Sequence changes in a nanobody designed against a Bacteroidota protein

The target was the secretion system C-terminal sorting domain-containing protein from Bacteroidota.

Target sequence: MSVDNTPGAWSTIDMFTTLASKESVDFATETINNNVSVYPNPVRDVLTVELTTEVAQNTVVKVFDMSGRLVKQIQANAEIGVNNIAVNLSDVSAGVYQVQVFANDKLTHISKVSKQD

Starting nanobody (VHH), numbered sequentially along the chain: QVQLVESGGGLVQAGGSLKVSCAASGRTSRIVGVAWFRQAPGKEREFVSGIFINGITFYADSVKGRFTISRDNTKNTVSLQMDSLKPEDTAVYYCAAVERRGGPFVSPELYHYWGQGTQVTVSS

Co-folded model of the target and the binder:
């Protein structure tokens, strides 16, 4: 050992490399509020967004068609417990729609719904 | 900061299959969606497919039934299996990711992070 010039800095570099690689975790999913139900699907006239929350929060529901057009936006103040937000789709065309639900300006739920005439 | 790296592009004959993959690294915990876009020469970048929170998937009409998007959260990868390929599918394929903001998922402007692209060429 006394003649070994192996530097201790090598071990320090390995430690930092290990810490940096641990920053890479699960992507594409972060569950903040998983108590959202969107129904019926298919829908003819009125879509219900049912939100169950443990905190009072501002809620926004946005509905996009597959061309990217915003066709509906509803704002609601969600209270603790079960909240039902009605989205009237009677005047939109049949097709597939993206439904996005926001809590305090952050996207928390995405649904795909089929609108029928 | 999130980095996206595509792989798996190449040359394939019409009717063949190819799988492209997107590996994500960095602070990915805020990513709520990953989508594939493609751009053929002289054309605008177009939405191909996306996978979002709760595993919800969307497909452009031109690829529905032929392409399958999937996610492996343990490897932080999103893959696009492309079957029954046609010359019209020839393009640079880009992986893109969106944080916890919303908007029209088919629009490139929504996406915060982009890979550098991988070429897919389908010969007749």
């Amino acid at each position: 050992m006394s003649v070994d010039n192996t530097p201790g800095a090598w071990s320090t570099i390995d430690m930092f490399t290990t810490l940096a690689s641990k920053e890479s975790v699960d992507f594409a999913t972060e569950t903040i509020n998983n108590n959202v139900s969107v129904y019926p699907n298919p829908v003819r006239d009125v879509l219900t967004v049912e939100l169950t929350t443990e905190v009072a929060q501002n809620t926004v529901v946005k509905v996009f068609d597959m061309s990217g057009r915003l066709v509906k936006q509803i704002q609601a103040n969600a209270e603790i417990g079960v909240n039902n937000i009605a989205v009237n789709l009677s005047d939109v065309s049949a097709g597939v729609y993206q439904v996005q639900v926001f809590a305090n300006d952050k996207l928390t739920h995405i649904s795909k719904v089929s609108k029928q005439d | 900061q999130v980095q996206l790296v595509e792989s798996g592009g190449g040359l394939v004959q019409a009717g063949g299959s190819l799988k492209v993959s997107c590996a994500a690294s960095g602070r990915t915990s805020r990513i709520v969606g990953v989508a594939w876009f493609r751009q053929a020469p002289g054309k605008e970048r177009e939405f191909v497919s996306g996978i979002f929170i709760n595993g919800i998937t969307f497909y452009a009409d031109s690829v529905k039934g032929r392409f399958t998007i999937s996610r492996d959260n343990t490897k932080n990868t999103v893959s696009l299996q492309m079957d029954s390929l046609k010359p019209e599918d020839t393009a640079v394929y880009y992986c893109a990711a969106v944080e916890r903001r919303g908007g029209p998922f088919v629009s490139p402007e929504l996406y915060h992070y982009w890979g550098q692209g991988t070429q897919v060429t389908v010969s007749s």

All structures and outcomes described here were computed, and none was measured.

The first mutant combined F to L at position 52, in CDR2, with R to L at position 100, in CDR3. It was predicted to bind far worse than the starting nanobody, which remained the parent sequence. In the parent, binder F52 had rested on target I110. Binder R100 had lain against target E30, I32 and K106, forming a salt bridge with E30 and a hydrogen bond to the backbone of L107. The mutant could not be placed reliably on the target, and this result alone did not show which change was responsible.

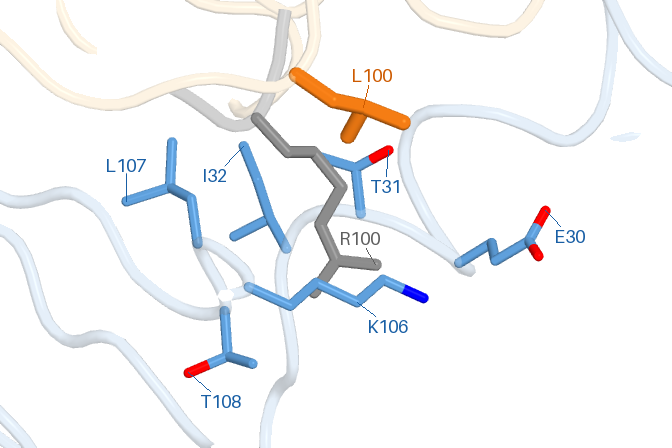
R to L at position 100, with the old side chain in gray, the new one in orange, and target residues including E30, I32 and K106 in blue. Only one of the repeated predictions is pictured each time, with dashes for its possible hydrogen bonds; the text counts only contacts that most of the models share.

Changing G to Y at position 33, in CDR1, gave a poorer predicted binder. The glycine had made no consistent contact with the target, and no dependable binding orientation emerged with tyrosine. A large ring may have been hard to accommodate where there had been no side chain, although the contacts did not establish this.

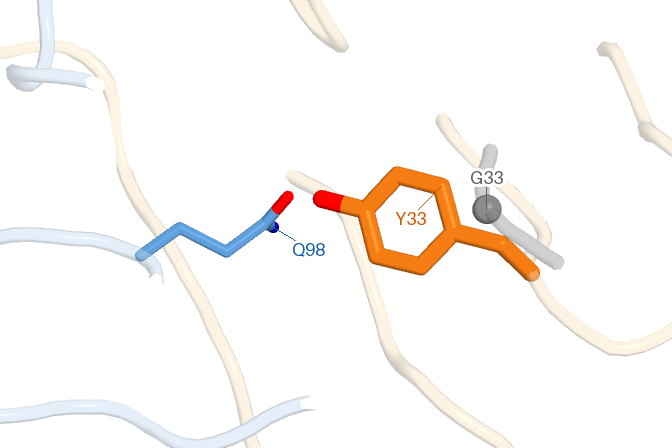
G to Y at position 33, shown with target Q98.

The change of F to M at position 52 was predicted to be harmless, with no clear gain, and was not retained. Methionine lay against target I110 as phenylalanine had, suggesting that a flexible nonpolar chain could stand in for the ring. The nanobody shifted, however: binder A24 and V34 left target F27, and binder I53 left target I110. In exchange, binder A24 and I31 met target W10, and binder T28 formed a hydrogen bond to the backbone of target A9.

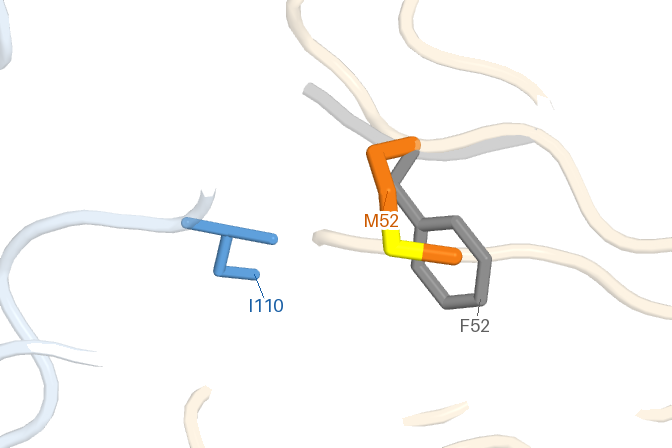
F to M at position 52 beside target I110, with the parent superimposed on the new pose.

With P to A at position 104, in CDR3, the nanobody was predicted to bind much worse. The proline had sat against target F64 and G68, whereas the alanine mutant had no well-defined placement. Proline offers a nonpolar ring that suits an aromatic neighbour and also restricts the backbone, so its removal may have cost both contact surface and loop shape.

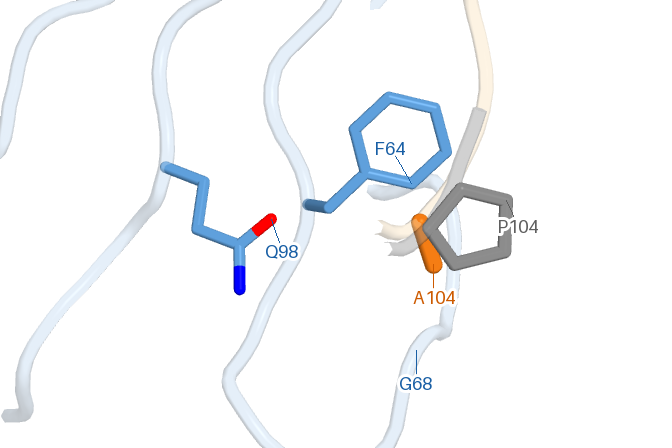
P to A at position 104, overlaid on the parent's pose, with target F64, G68 and Q98.

The next mutant carried R to K at position 30, in CDR1, and G to S at position 103, in CDR3. It was a far poorer predicted binder. Binder R30 had only grazed target E30, while the backbone of binder G103 had formed a hydrogen bond with target Q100. No reliable complex was obtained. Serine might have disturbed a turn that relied on the flexibility of glycine, but neither change was tested separately.

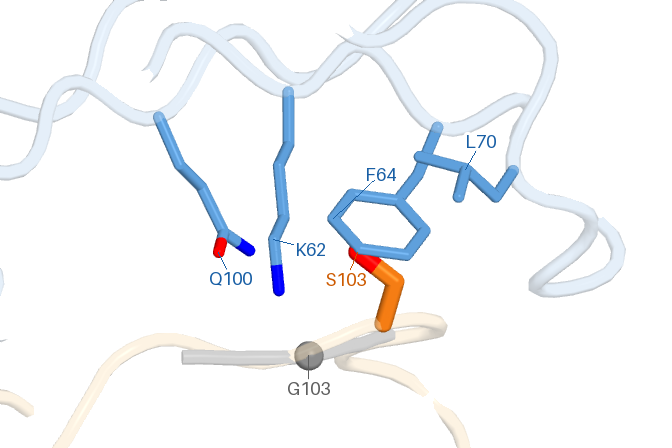
G to S at position 103, overlaid on the parent's pose, with target K62, F64, L70 and Q100.

Together, G to I at position 26, in CDR1, and I to L at position 53, in CDR2, left predicted binding about the same, and the parent sequence was kept. Binder G26 had lacked a steady partner, and I26 only brushed target V25. Although the nanobody moved, L53 rested on target H109 and I110 just as I53 had, consistent with an exchange between aliphatic side chains of equal size.

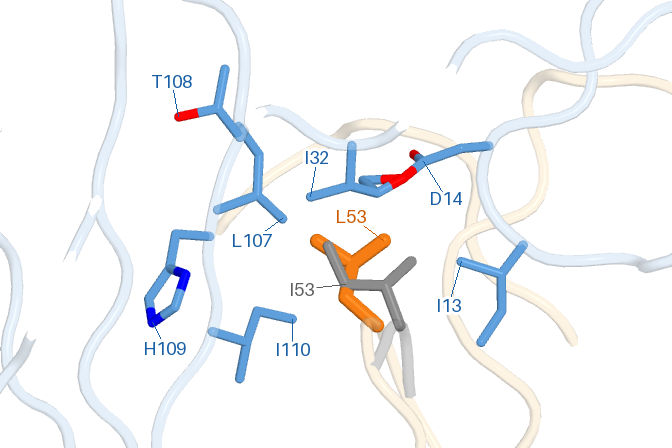
I to L at position 53 among target residues including H109 and I110, with the parent superimposed on the new pose.

Pairing F to T at position 52 with V to T at position 106, in CDR3, was predicted to be very harmful. In the parent, binder F52 had contacted target I110, and binder V106 had contacted target M66 and S67. The mutant's position on the target was uncertain. Each change put a hydroxyl group into a largely nonpolar contact, a plausible cost, but their contributions could not be separated.

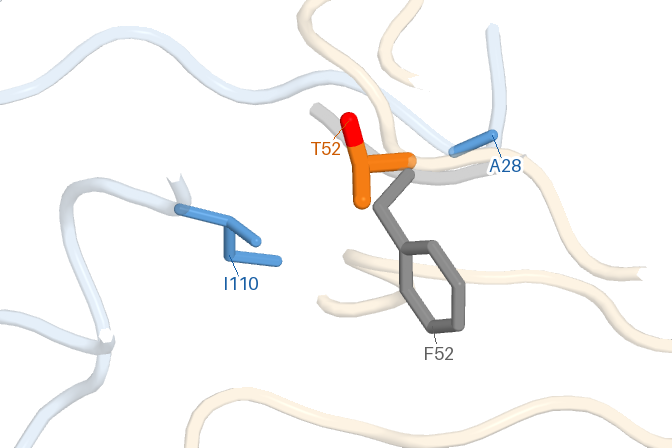
F to T at position 52, overlaid on the parent's pose, with target A28 and I110.

On its own, F to L at position 52 produced a much poorer predicted binder. No trustworthy model showed whether the contact with target I110 survived. This change was thus sufficient to account for the result of the first mutant. Because methionine had been tolerated, nonpolar character alone appeared insufficient, and the shorter, forked leucine may have had the wrong reach or shape.

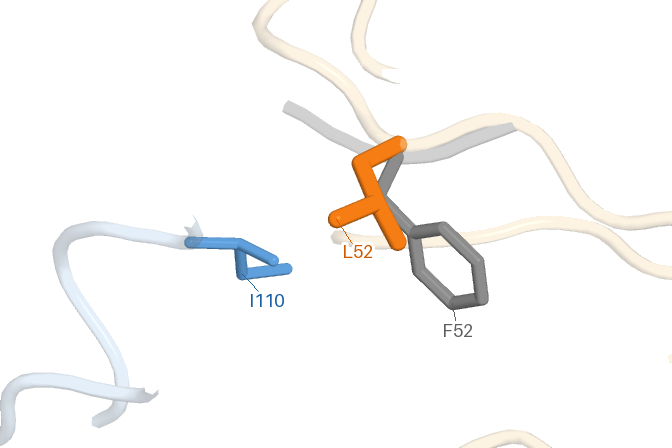
F to L at position 52, overlaid on the parent's pose, with target I110.

A mutant with N to G at position 54, in CDR2, was predicted to bind better and became the parent sequence. The asparagine had made only marginal contact with target H109 and I110, whereas the glycine backbone formed a hydrogen bond with target D26. Removing the side chain probably gave the loop the room or freedom to present its backbone to this acidic residue.

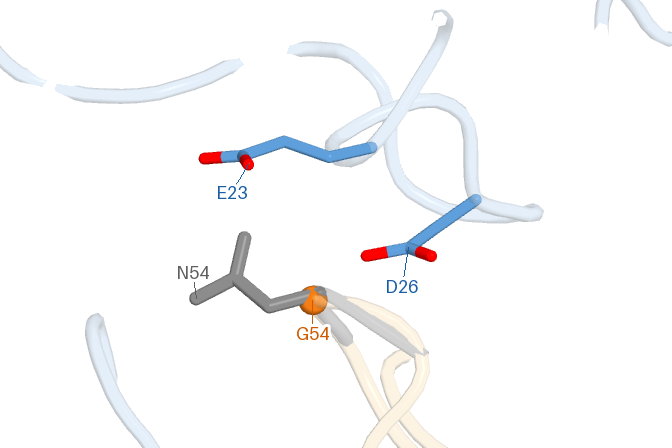
N to G at position 54 with target E23 and D26, the earlier binder superimposed on the new pose.

In this background, R to L at position 100 was predicted to be helpful, and it was carried forward with G54. By this stage binder R100 no longer made its original salt bridge and held only a hydrogen bond to the backbone of target E30. Leucine instead settled against target T31. A compact nonpolar side chain may have suited the threonine's methyl group better than a long, charged one that is costly to remove from water. The same change had appeared in the first mutant, where L52 could have masked any benefit.

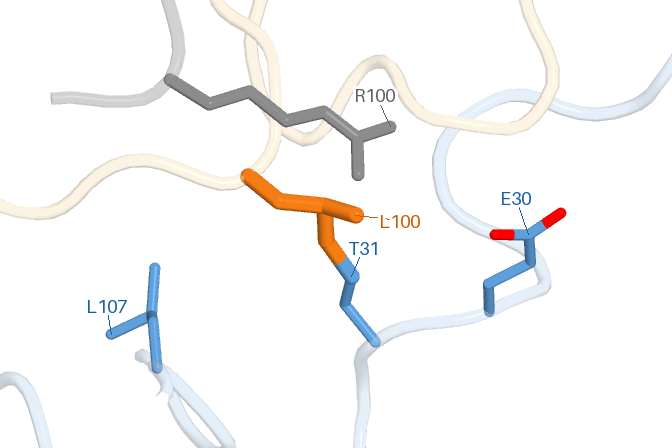
R to L at position 100, shown with target E30, T31 and L107.

Changing F to Y at position 52 made no appreciable difference to predicted binding, so the parent sequence stood. Tyrosine preserved the aromatic ring and its contact with target I110. As the nanobody repositioned, binder I56 also reached I110. Binder F105 lost target M66 but gained contact with target Q100 and a hydrogen bond from its own backbone to target Q98. These gains and losses may have roughly cancelled.

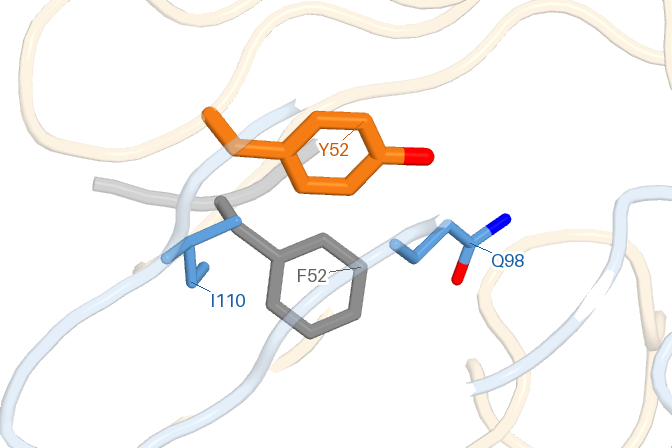
F to Y at position 52, shown with target Q98 and I110.

The mutant with F to L at position 105, in CDR3, was predicted to bind far worse. The phenylalanine had spanned target F64, M66 and Q98, of which leucine kept only Q98. In the altered orientation, binder V106 lost target M66, binder F58 moved from target V96 to I110, and a backbone hydrogen bond between binder S29 and target T29 disappeared. New contacts of binder V32 and I53 with target L107 and T108, respectively, evidently did not compensate. A broad ring seemed better matched to this patch, as aromatic and methionine side chains both interact favorably with such rings.

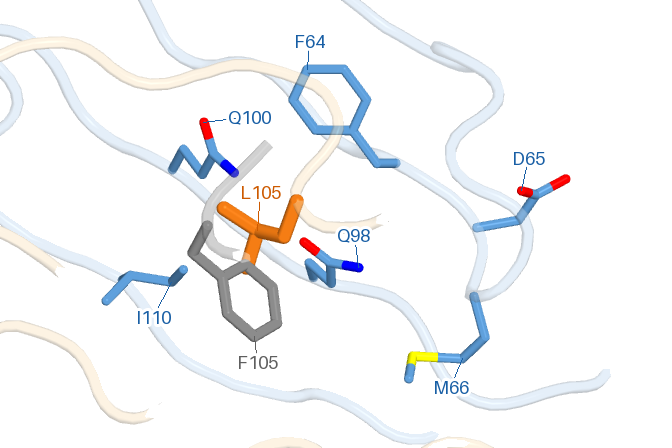
F to L at position 105 among target residues including F64, M66 and Q98.

Combining F to Y at position 52 with I to V at position 53 yielded a better predicted binder, and both changes joined G54 and L100 in the parent sequence. Binder F52 had lain on target I110, whereas Y52 only skimmed target Q98. Binder V53 kept the nonpolar target partners that I53 had by then, A28, I32 and I110. Since Y52 alone had been neutral in the same parent, the gain probably depended on valine, either by itself or together with tyrosine. The contacts offered no clear explanation.

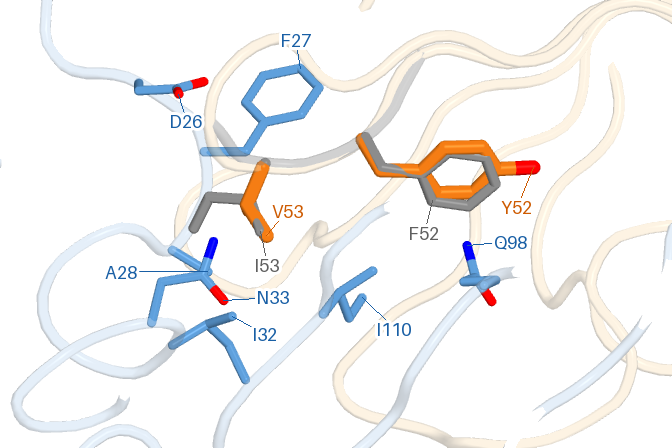
F to Y at position 52 and I to V at position 53 with target residues including A28, I32, Q98 and I110, the earlier binder superimposed on the new pose.

Introducing R to Y at position 30 along with G to N at position 102, in CDR3, was predicted to be strongly harmful. Binder R30 had been in slight contact with target A28, as had binder G102 with target Q100, F102 and L107. The mutant took up no dependable position. Such light contacts did not explain the loss. Asparagine may have crowded or reshaped CDR3, but an effect of the tyrosine could not be excluded.

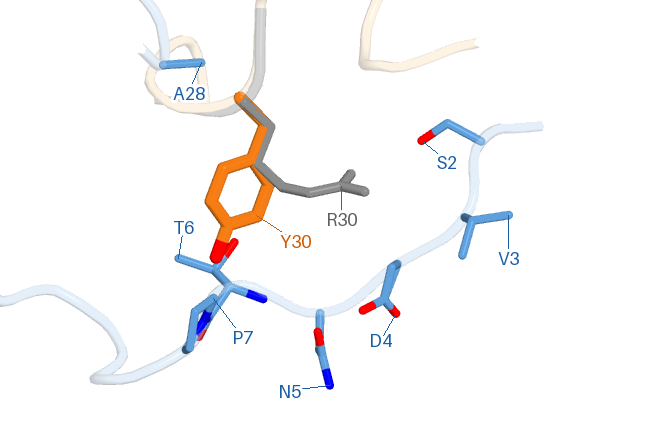
R to Y at position 30, overlaid on the parent's pose, with target S2 through P7 and A28.

With V to Y at position 106, the nanobody was a far poorer predicted binder, and the change was discarded. Valine had fitted against M66 and S67 in a target loop, and no convincing complex was found with tyrosine. The site may have required a small nonpolar side chain, a reading also compatible with the earlier double mutant that carried threonine here.

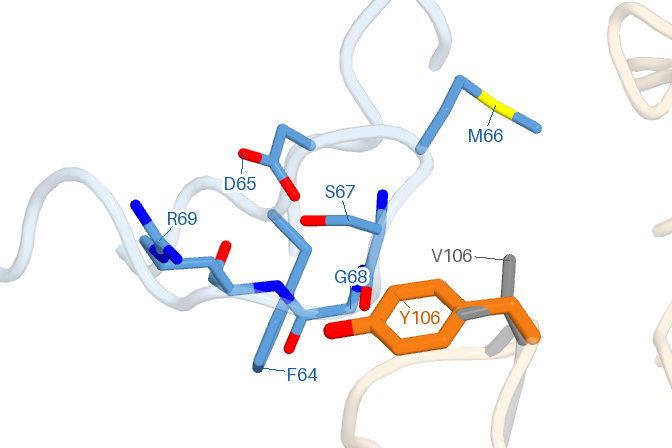
V to Y at position 106, overlaid on the parent's pose, with target residues including M66 and S67.

The best design overall carried Y52, V53, G54 and L100. It was predicted to bind far better than the starting nanobody, and its interface was modelled with moderate confidence.

Final sequence: QVQLVESGGGLVQAGGSLKVSCAASGRTSRIVGVAWFRQAPGKEREFVSGIYVGGITFYADSVKGRFTISRDNTKNTVSLQMDSLKPEDTAVYYCAAVELRGGPFVSPELYHYWGQGTQVTVSS

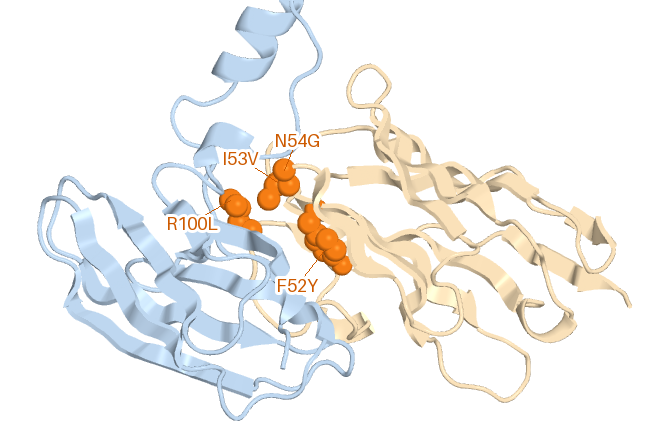
The final complex, with the target in pale blue, the binder in pale orange and the side chains that differ from the start as orange spheres.

Taken together, the predictions favored a binder that covered three largely nonpolar areas of the target. Around target F64 and M66, they favored a CDR3 with proline at 104, an aromatic ring at 105 and a small nonpolar residue at 106, supported by binder F47 and F58. At target A28, I32 and I110, they favored an aliphatic residue at binder position 53, with valine beside Y52 faring best. Target F27 was covered by binder T28, I31, V34 and N76, none of which was varied. Around these areas, the preferred binder residues were leucine at 100, against target T31, and glycine at 54, whose backbone bonded to target D26 alongside a salt bridge from binder R71. Position 52 accepted phenylalanine, tyrosine or methionine. The predictions argued against leucine at 52 or 105, alanine at 104 and tyrosine at 33 or 106. Less certainly, because these changes were made only in pairs, they also disfavored threonine at 52 or 106 and replacement of the CDR3 glycines at 102 and 103.